# Meeting a Face of Tryptophan, Methionine and Charge: A Designed Three-Helix Binder

The target is a sensor of ECF-type sigma factor from Prolixibacter, possibly one domain of it. The site poses a mixed problem. Tryptophan, isoleucine and methionine side chains offer greasy surface, but lysines, arginines and a few aspartates crowd around them. A binder must bury the first group while answering the charges of the second. The binder here is a small protein of three helices. Every structure below is a model, and every change in binding is a prediction, not a measurement.

Target sequence: MKKLILIAILFLSGPSLFAQHHSKKDFPGWDAIKNQKIAFLTEQLSLTPEEAQNFWPVYNMLESERAKIWHEKKDLEDAFHKDSTNMTDAQFRQMAEKYADIHLREGQMMKEYNEKLLKVLPANKVVTLYFAERKFMGYLMKEYRRKHDKD

Starting binder sequence: EDEEKFEEAYERAEKVLDARMKKIRESKGDPEKREKLQDELIEALFKFFDRMFKTFGDDDEIIDRLYEFLFEYFMGLGDNE

The starting design is the first reference. Each trial alters the current reference, which changes only when a variant is predicted to bind better.

## I42V, D50E, L70R and L77V

If the binder is given I42V, D50E, L70R and L77V, it will likely bind the target far worse than the reference. In the reference, the binder's Ile42 (helix 2) and Leu77 (helix 3) pack on the target's Trp30, Asp50 (helix 2) meets Tyr144, and Leu70 (helix 3) lies against Met137 and Met141. The variant has no dependable modelled pose, so its new contacts cannot be read. L70R may contribute, since it brings a charge to a greasy methionine patch. The reference stays.

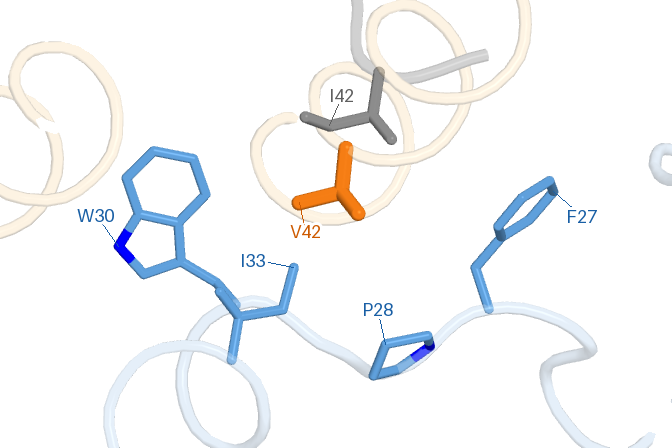
I42V near the target's Phe27, Pro28, Trp30 and Ile33, with the old side chain gray, the new one orange and the target's residues blue. The close-ups each come from a single predicted structure, whose polar contacts are dashed; some don't hold up in repeat predictions, and the text doesn't count them.

## F46I, F71Y, Y73W and L77I

Judged against the reference, the variant with F46I, F71Y, Y73W and L77I has a predicted hold on the target that is far looser. Phe46, in the binder's helix 2, packs on the target's Phe27 and Tyr144, and its backbone hydrogen-bonds to Tyr144. In helix 3, Phe71 touches Met137, while Tyr73 and Leu77 pack on Trp70 and Trp30. Again no reliable pose emerges. All four replacements are fairly conservative, and the old contacts do not explain so large a loss. The reference is unchanged.

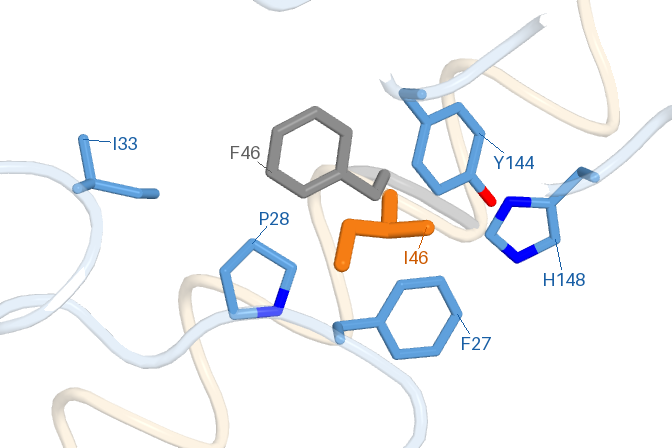
F46I, laid onto the earlier design's pose, near the target's Phe27, Pro28, Ile33, Tyr144 and His148.

## F46Y, Y67R, L77E and D79Q

One would expect the variant with F46Y, Y67R, L77E and D79Q to bind the target far more weakly than the reference. Phe46 and Leu77 hold the places just described. Tyr67, in the binder's helix 3, packs on the target's Arg134 and Met137, and Asp79, near the end of that helix, only grazes Ser64. The model gives no trustworthy placement for the variant. One plausible factor is charge: Y67R sets a positive side chain where the target already has Arg134. None of the four is kept.

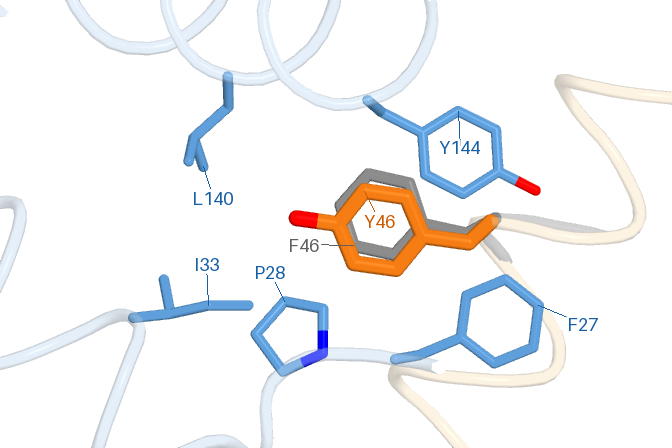
F46Y, laid onto the earlier design's pose, near the target's Phe27, Pro28, Ile33, Leu140 and Tyr144.

## M21K, K22R, E43D and G78K

Versus the reference, the variant with M21K, K22R, E43D and G78K is predicted to bind far worse. Met21, in the binder's helix 1, packs on the target's Trp70 and His71, and Glu43, in helix 2, packs on Phe27. Lys22 and Gly78 make only glancing contact. The new interface cannot be read with any assurance. M21K may matter, because it replaces a greasy side chain beside Trp70 with a charged one. The reference carries on as before.

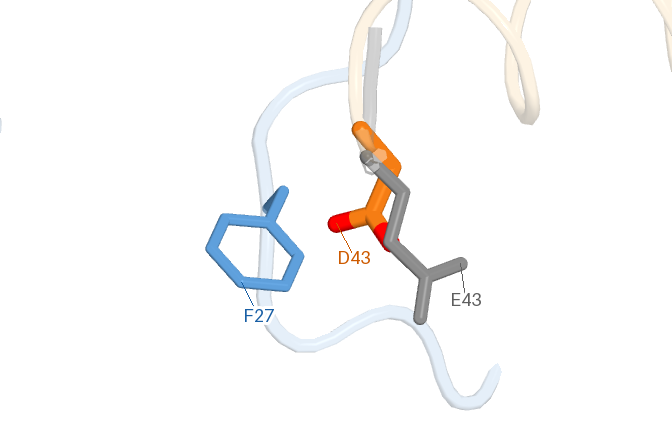
E43D, laid onto the earlier design's pose, near the target's Phe27.

## D79A

With D79A as its only replacement, the binder is predicted to bind the target far more readily than the reference. Asp79 merely grazes the target's Ser64; Ala79 packs on Ala67, Trp70 and His71, and its backbone hydrogen-bonds to His71. The pose shifts as well. The binder's Arg25 (helix 1) now packs on Trp70 and Lys74 and adds a salt bridge with Asp78, while Asp18 gives up its salt bridge with Lys74. A likely reason is that alanine, small and uncharged, suits a close approach to Trp70 better than aspartate does. D79A is carried forward in the new reference.

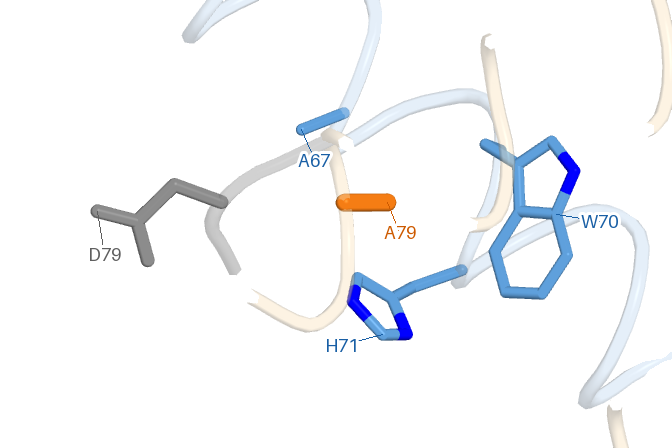
D79A, with the old binder laid onto the new pose, near the target's Ala67, Trp70 and His71.

## Q38R, D60N, G76N and A79S

If the binder is given Q38R, D60N, G76N and A79S, it will likely bind the target far worse than the reference. Arg38 (helix 2) gains packing on the target's Trp30, and Asn76 (helix 3) packs on Ala67 and Trp70. Asn60, like the aspartate before it, contributes little. Ser79, however, loses the packing on Trp70 and His71 and the backbone hydrogen bond, and Arg25 loses its salt bridge with Asp78. Serine's polarity may suit this spot less than alanine, though the trial does not isolate it. The reference stays.

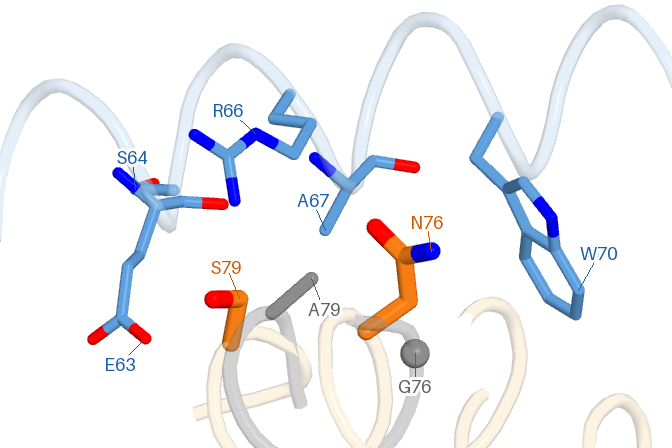
A79S and G76N, with the old binder laid onto the new pose, near the target's Glu63, Ser64, Arg66, Ala67 and Trp70.

## D64N

Judged against the reference, the D64N variant's hold on the target is predicted to be looser. Asp64, in the binder's helix 3, forms a salt bridge with the target's Arg134; Asn64 has no lasting contact. Asparagine is similar in size but carries no charge, which probably accounts for part of the loss. Arg25 also gives up its packing on Trp70 and Lys74, while Glu14 and Asp18 pair with Lys74 instead. Asp64 is retained.

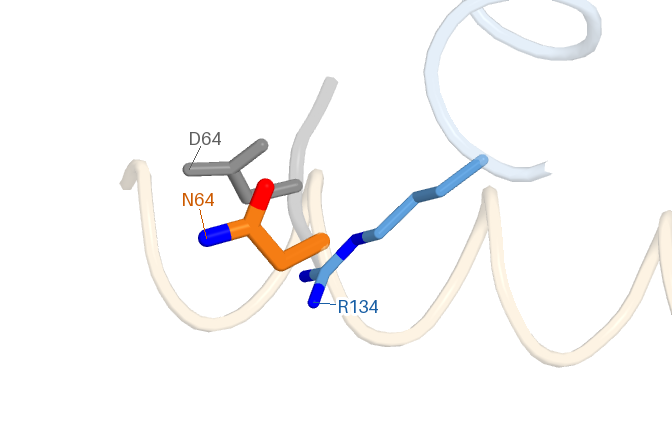
D64N near the target's Arg134.

## F46L

One would expect the F46L variant to bind the target about as tightly as the reference. Phe46 packs on the target's Phe27, Leu140 and Tyr144, whereas Leu46 packs on Phe27, Pro28 and Met141. One greasy side chain replaces another and finds greasy neighbors, which may be why the prediction hardly moves. With no gain expected, the reference keeps Phe46.

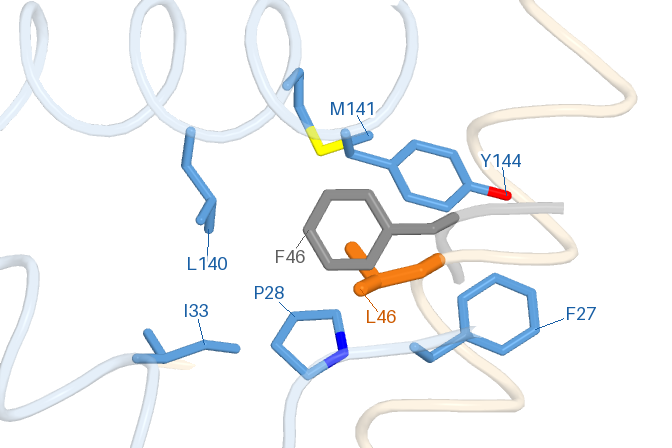
F46L near the target's Phe27, Pro28, Ile33, Leu140, Met141 and Tyr144.

## F49P, L66N, Y67F and L77I

Versus the reference, the variant with F49P, L66N, Y67F and L77I is predicted to bind far worse. Phe49, in the binder's helix 2, packs on the target's Met141, a contact that Pro49 loses. Asn66 gains packing on Met141, Phe67 still covers Arg134 and Met137, and Ile77 still packs on Trp30. Proline fits poorly inside a helix, so F49P is a reasonable suspect, though not an isolated one. Nothing is carried forward.

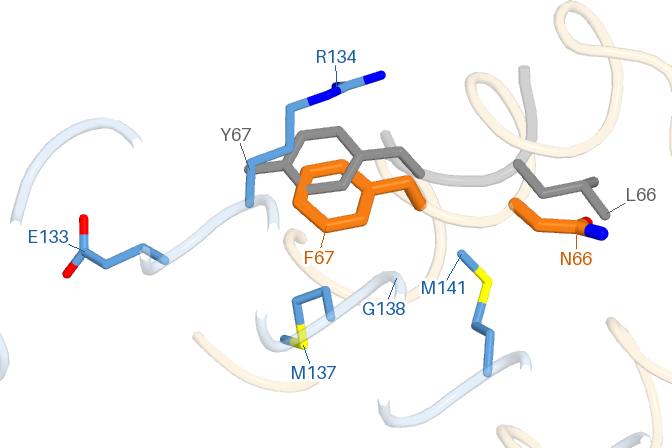
Y67F and L66N near the target's Glu133, Arg134, Met137, Gly138 and Met141.

## R25W, Q38M, E43M and G78F

With R25W, Q38M, E43M and G78F in place, the binder is predicted to bind the target far less readily than the reference. Met38 and Met43 pack on the target's Trp30 and Phe27, and Phe78 gains Trp30, Ile33, Lys37 and Phe136. Trp25 meets Lys68 and His71 but forfeits Arg25's salt bridges with Asp75 and Asp78. The added greasy contact apparently does not make up for losses such as that charge pairing. The reference still has Arg25.

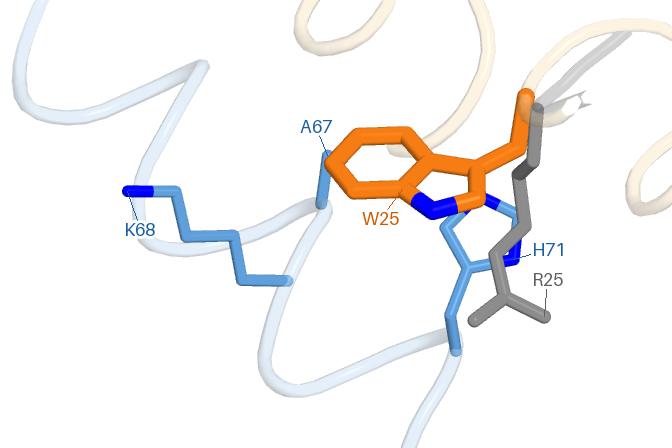
R25W, with the old binder laid onto the new pose, near the target's Ala67, Lys68 and His71.

## E81R

If the binder is given E81R, it will likely bind the target far worse than the reference. Glu81, in the loop at the binder's very end, hydrogen-bonds to the target's Trp30 and forms a salt bridge with Lys34. Arg81 holds on to nothing there. Its positive charge would be expected to repel Lys34, a sensible reason for the loss. Arg25 also stops packing on Trp70 and Lys74. Glu81 remains in the reference.

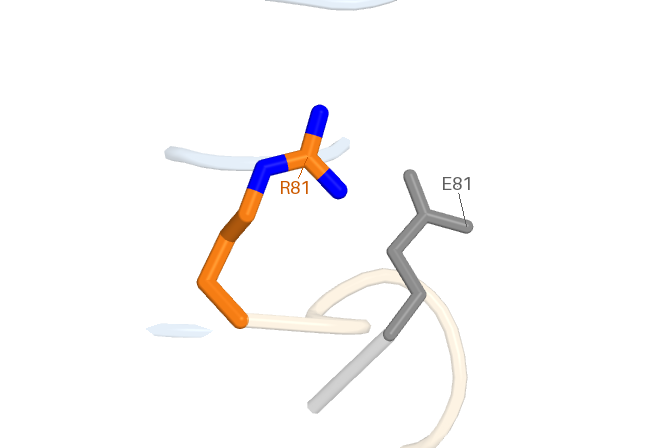
E81R, with the old binder laid onto the new pose; no target residue lies close enough to be drawn.

## D50H, G76F, A79W and N80H

Judged against the reference, the variant with D50H, G76F, A79W and N80H has a predicted hold on the target that is far looser. His50 gains packing on the target's Tyr144 and His148, and Phe76 packs on Trp70. Trp79 keeps a hydrogen bond to His71 but trades Trp70 for Lys68, while His80 merely brushes His71. Arg25 loses its packing on Trp70 and Lys74. The bulk of A79W may disturb a close fit, but the contacts alone do not explain so large a drop. The reference is unaltered.

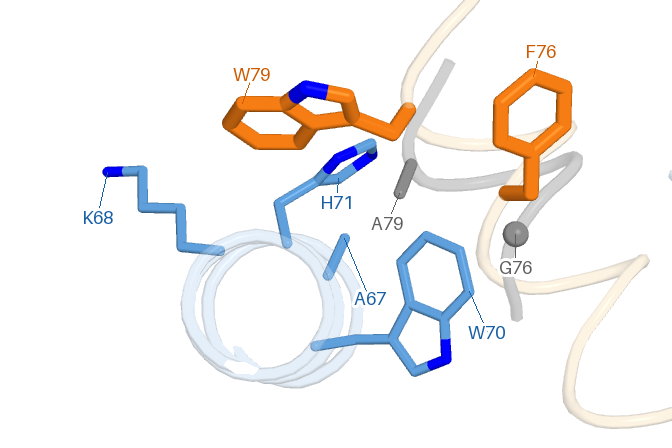
A79W and G76F near the target's Ala67, Lys68, Trp70 and His71.

## F53H, Y67L, N80Y and E81D

One would expect the variant with F53H, Y67L, N80Y and E81D to bind the target more weakly than the reference. His53 (helix 2) keeps the target's Arg145 but loses Met141. Leu67 packs on Met137, Gly138 and Met141 but no longer on Arg134. Tyr80 gains a hydrogen bond to His71, and Asp81 preserves Glu81's contacts with Trp30 and Lys34. The lost aromatic contact with Arg134 may count against the variant, but no replacement is isolated. The reference stands.

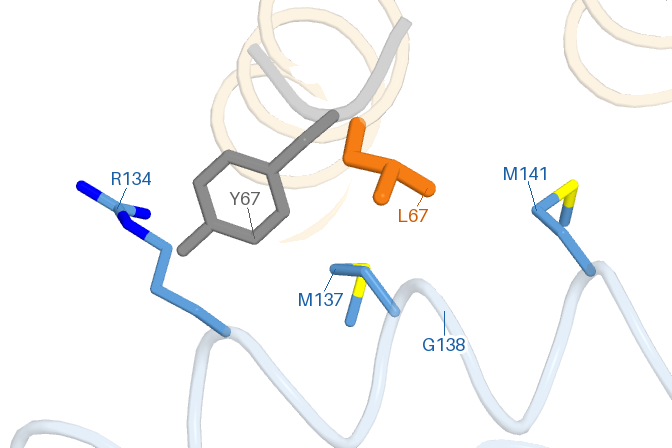
Y67L near the target's Arg134, Met137, Gly138 and Met141.

## K47L, E68D, L70M and F71Q

Versus the reference, the variant with K47L, E68D, L70M and F71Q is predicted to bind better. Leu47, in helix 2, packs on the target's Phe27 as Lys47 does. Met70 keeps Met137 and Met141 and adds Leu140, and the unchanged Leu66 now packs on Met141. Asp68 and Gln71 have no steady contact. Greasy L70M suits its greasy surroundings, a possible source of the gain, but credit cannot be divided among the four. All four join D79A in the new reference.

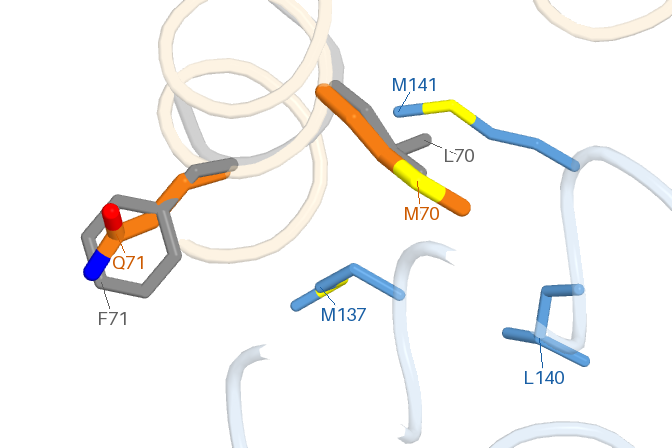
L70M and F71Q near the target's Met137, Leu140 and Met141.

## R25A, Y67H, F74V and E81F

With R25A, Y67H, F74V and E81F, the binder is predicted to bind the target far less readily than the reference. Ala25 loses the salt bridges with the target's Asp75 and Asp78, and Phe81 loses the one with Lys34 while still packing on Trp30. Val74 (helix 3) keeps Trp30 and Met137 but not Ile33 or Leu140. His67 holds Arg134 and Met137. The missing charge pairs are a likely contributor. The reference is retained.

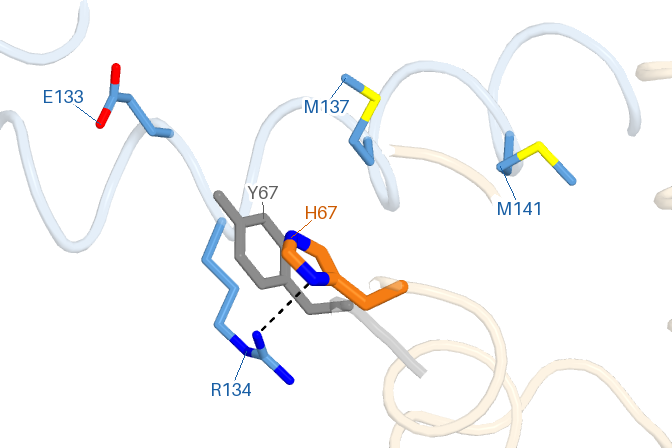
Y67H near the target's Glu133, Arg134, Met137 and Met141.

## E43F, L66I, E72R and G76L

If the binder is given E43F, L66I, E72R and G76L, it will likely bind the target far worse than the reference. Phe43 packs on the target's Phe18 and Phe27, and Leu76 on Ala67, Trp70 and His71. Ile66 loses Met141. Arg72, in helix 3, still packs on Trp70 but lacks Glu72's hydrogen bond to it and salt bridge with Lys74. Placing positive charge near Lys74 is one probable cost. Nothing is carried forward.

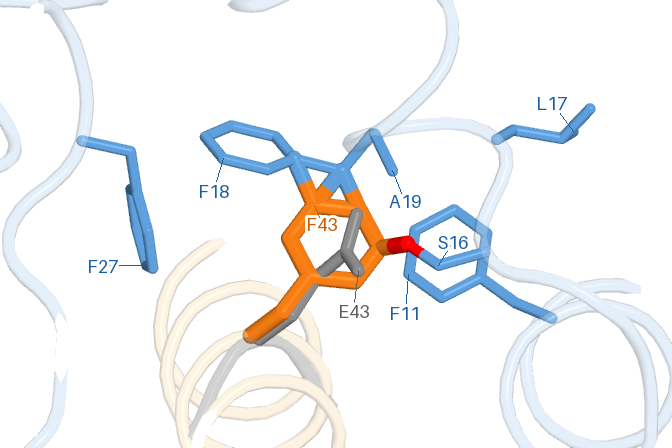
E43F, with the old binder laid onto the new pose, near the target's Phe11, Ser16, Leu17, Phe18, Ala19 and Phe27.

## L47I, K54I, L77F and A79D

Judged against the reference, the variant with L47I, K54I, L77F and A79D has a predicted hold on the target that is far looser. Ile47 packs on the target's Phe18 and Phe27, Phe77 still packs on Trp30, and Ile54 has no steady contact. Asp79 loses the packing on Ala67, Trp70 and His71 and the backbone hydrogen bond to His71. Glu81 also loses Trp30 and Lys34. The returning charge at position 79 is a plausible factor, though three other replacements accompany it. The reference remains.

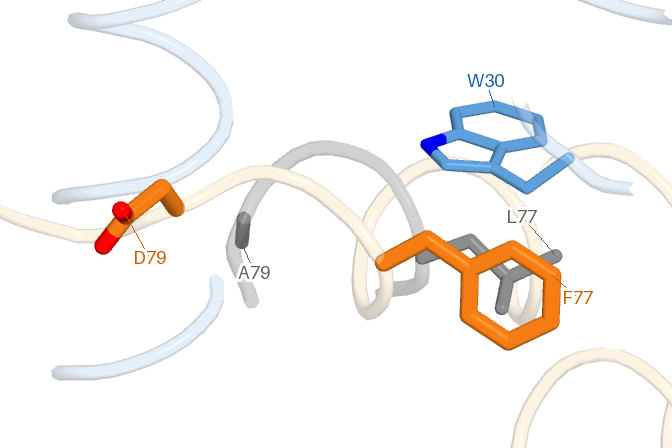
A79D and L77F, with the old binder laid onto the new pose, near the target's Trp30.

## The best design

The best-predicted design carries D79A, K47L, E68D, L70M and F71Q. It is expected to bind far better than the starting design.

Final binder sequence: EDEEKFEEAYERAEKVLDARMKKIRESKGDPEKREKLQDELIEALFLFFDRMFKTFGDDDEIIDRLYDFMQEYFMGLGANE

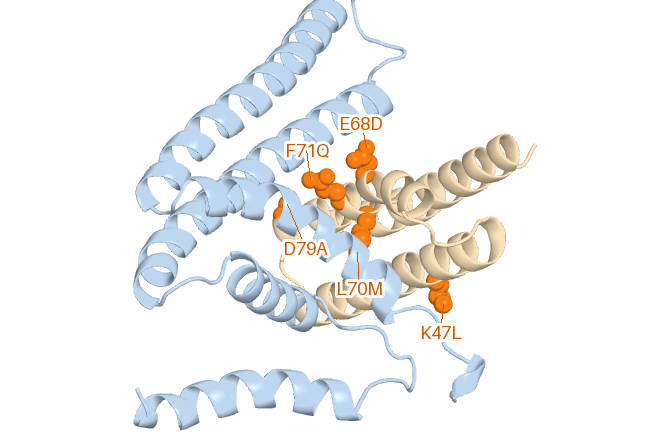
The whole final complex, with the target pale blue, the binder pale orange and the side chains that differ from the start shown as orange spheres.

## What this target wants from a binder

The predictions favor a small, uncharged side chain at binder position 79, against the target's Ala67, Trp70 and His71. Alanine in place of aspartate is the clearest single gain; serine, tryptophan and a return to aspartate all appear in far weaker variants, though always in company.

They also favor acids facing the target's basic residues. Asp64 answers Arg134, and Glu81 answers Lys34; losing either charge by itself is predicted to hurt, and reversing it at position 81 hurts badly. Glu72, opposite Lys74, and Arg25, opposite Asp75 and Asp78, seem to follow the same logic, but were replaced only in groups.

Greasy side chains belong at positions 46, 70, 74 and 77, which cover Phe27, Trp30 and the methionine patch. Position 46 accepts phenylalanine or leucine equally in the predictions. Methionine at 70 belongs to an improved group, without separate proof. Tyrosine at 67 spans Arg134 and Met137, and its replacements remain unisolated.

What to avoid, then, is charge that matches the target's own, charge set among the methionines, and proline within the helices. Extra contact is no guarantee either: several variants gain greasy packing and are still predicted to bind far worse.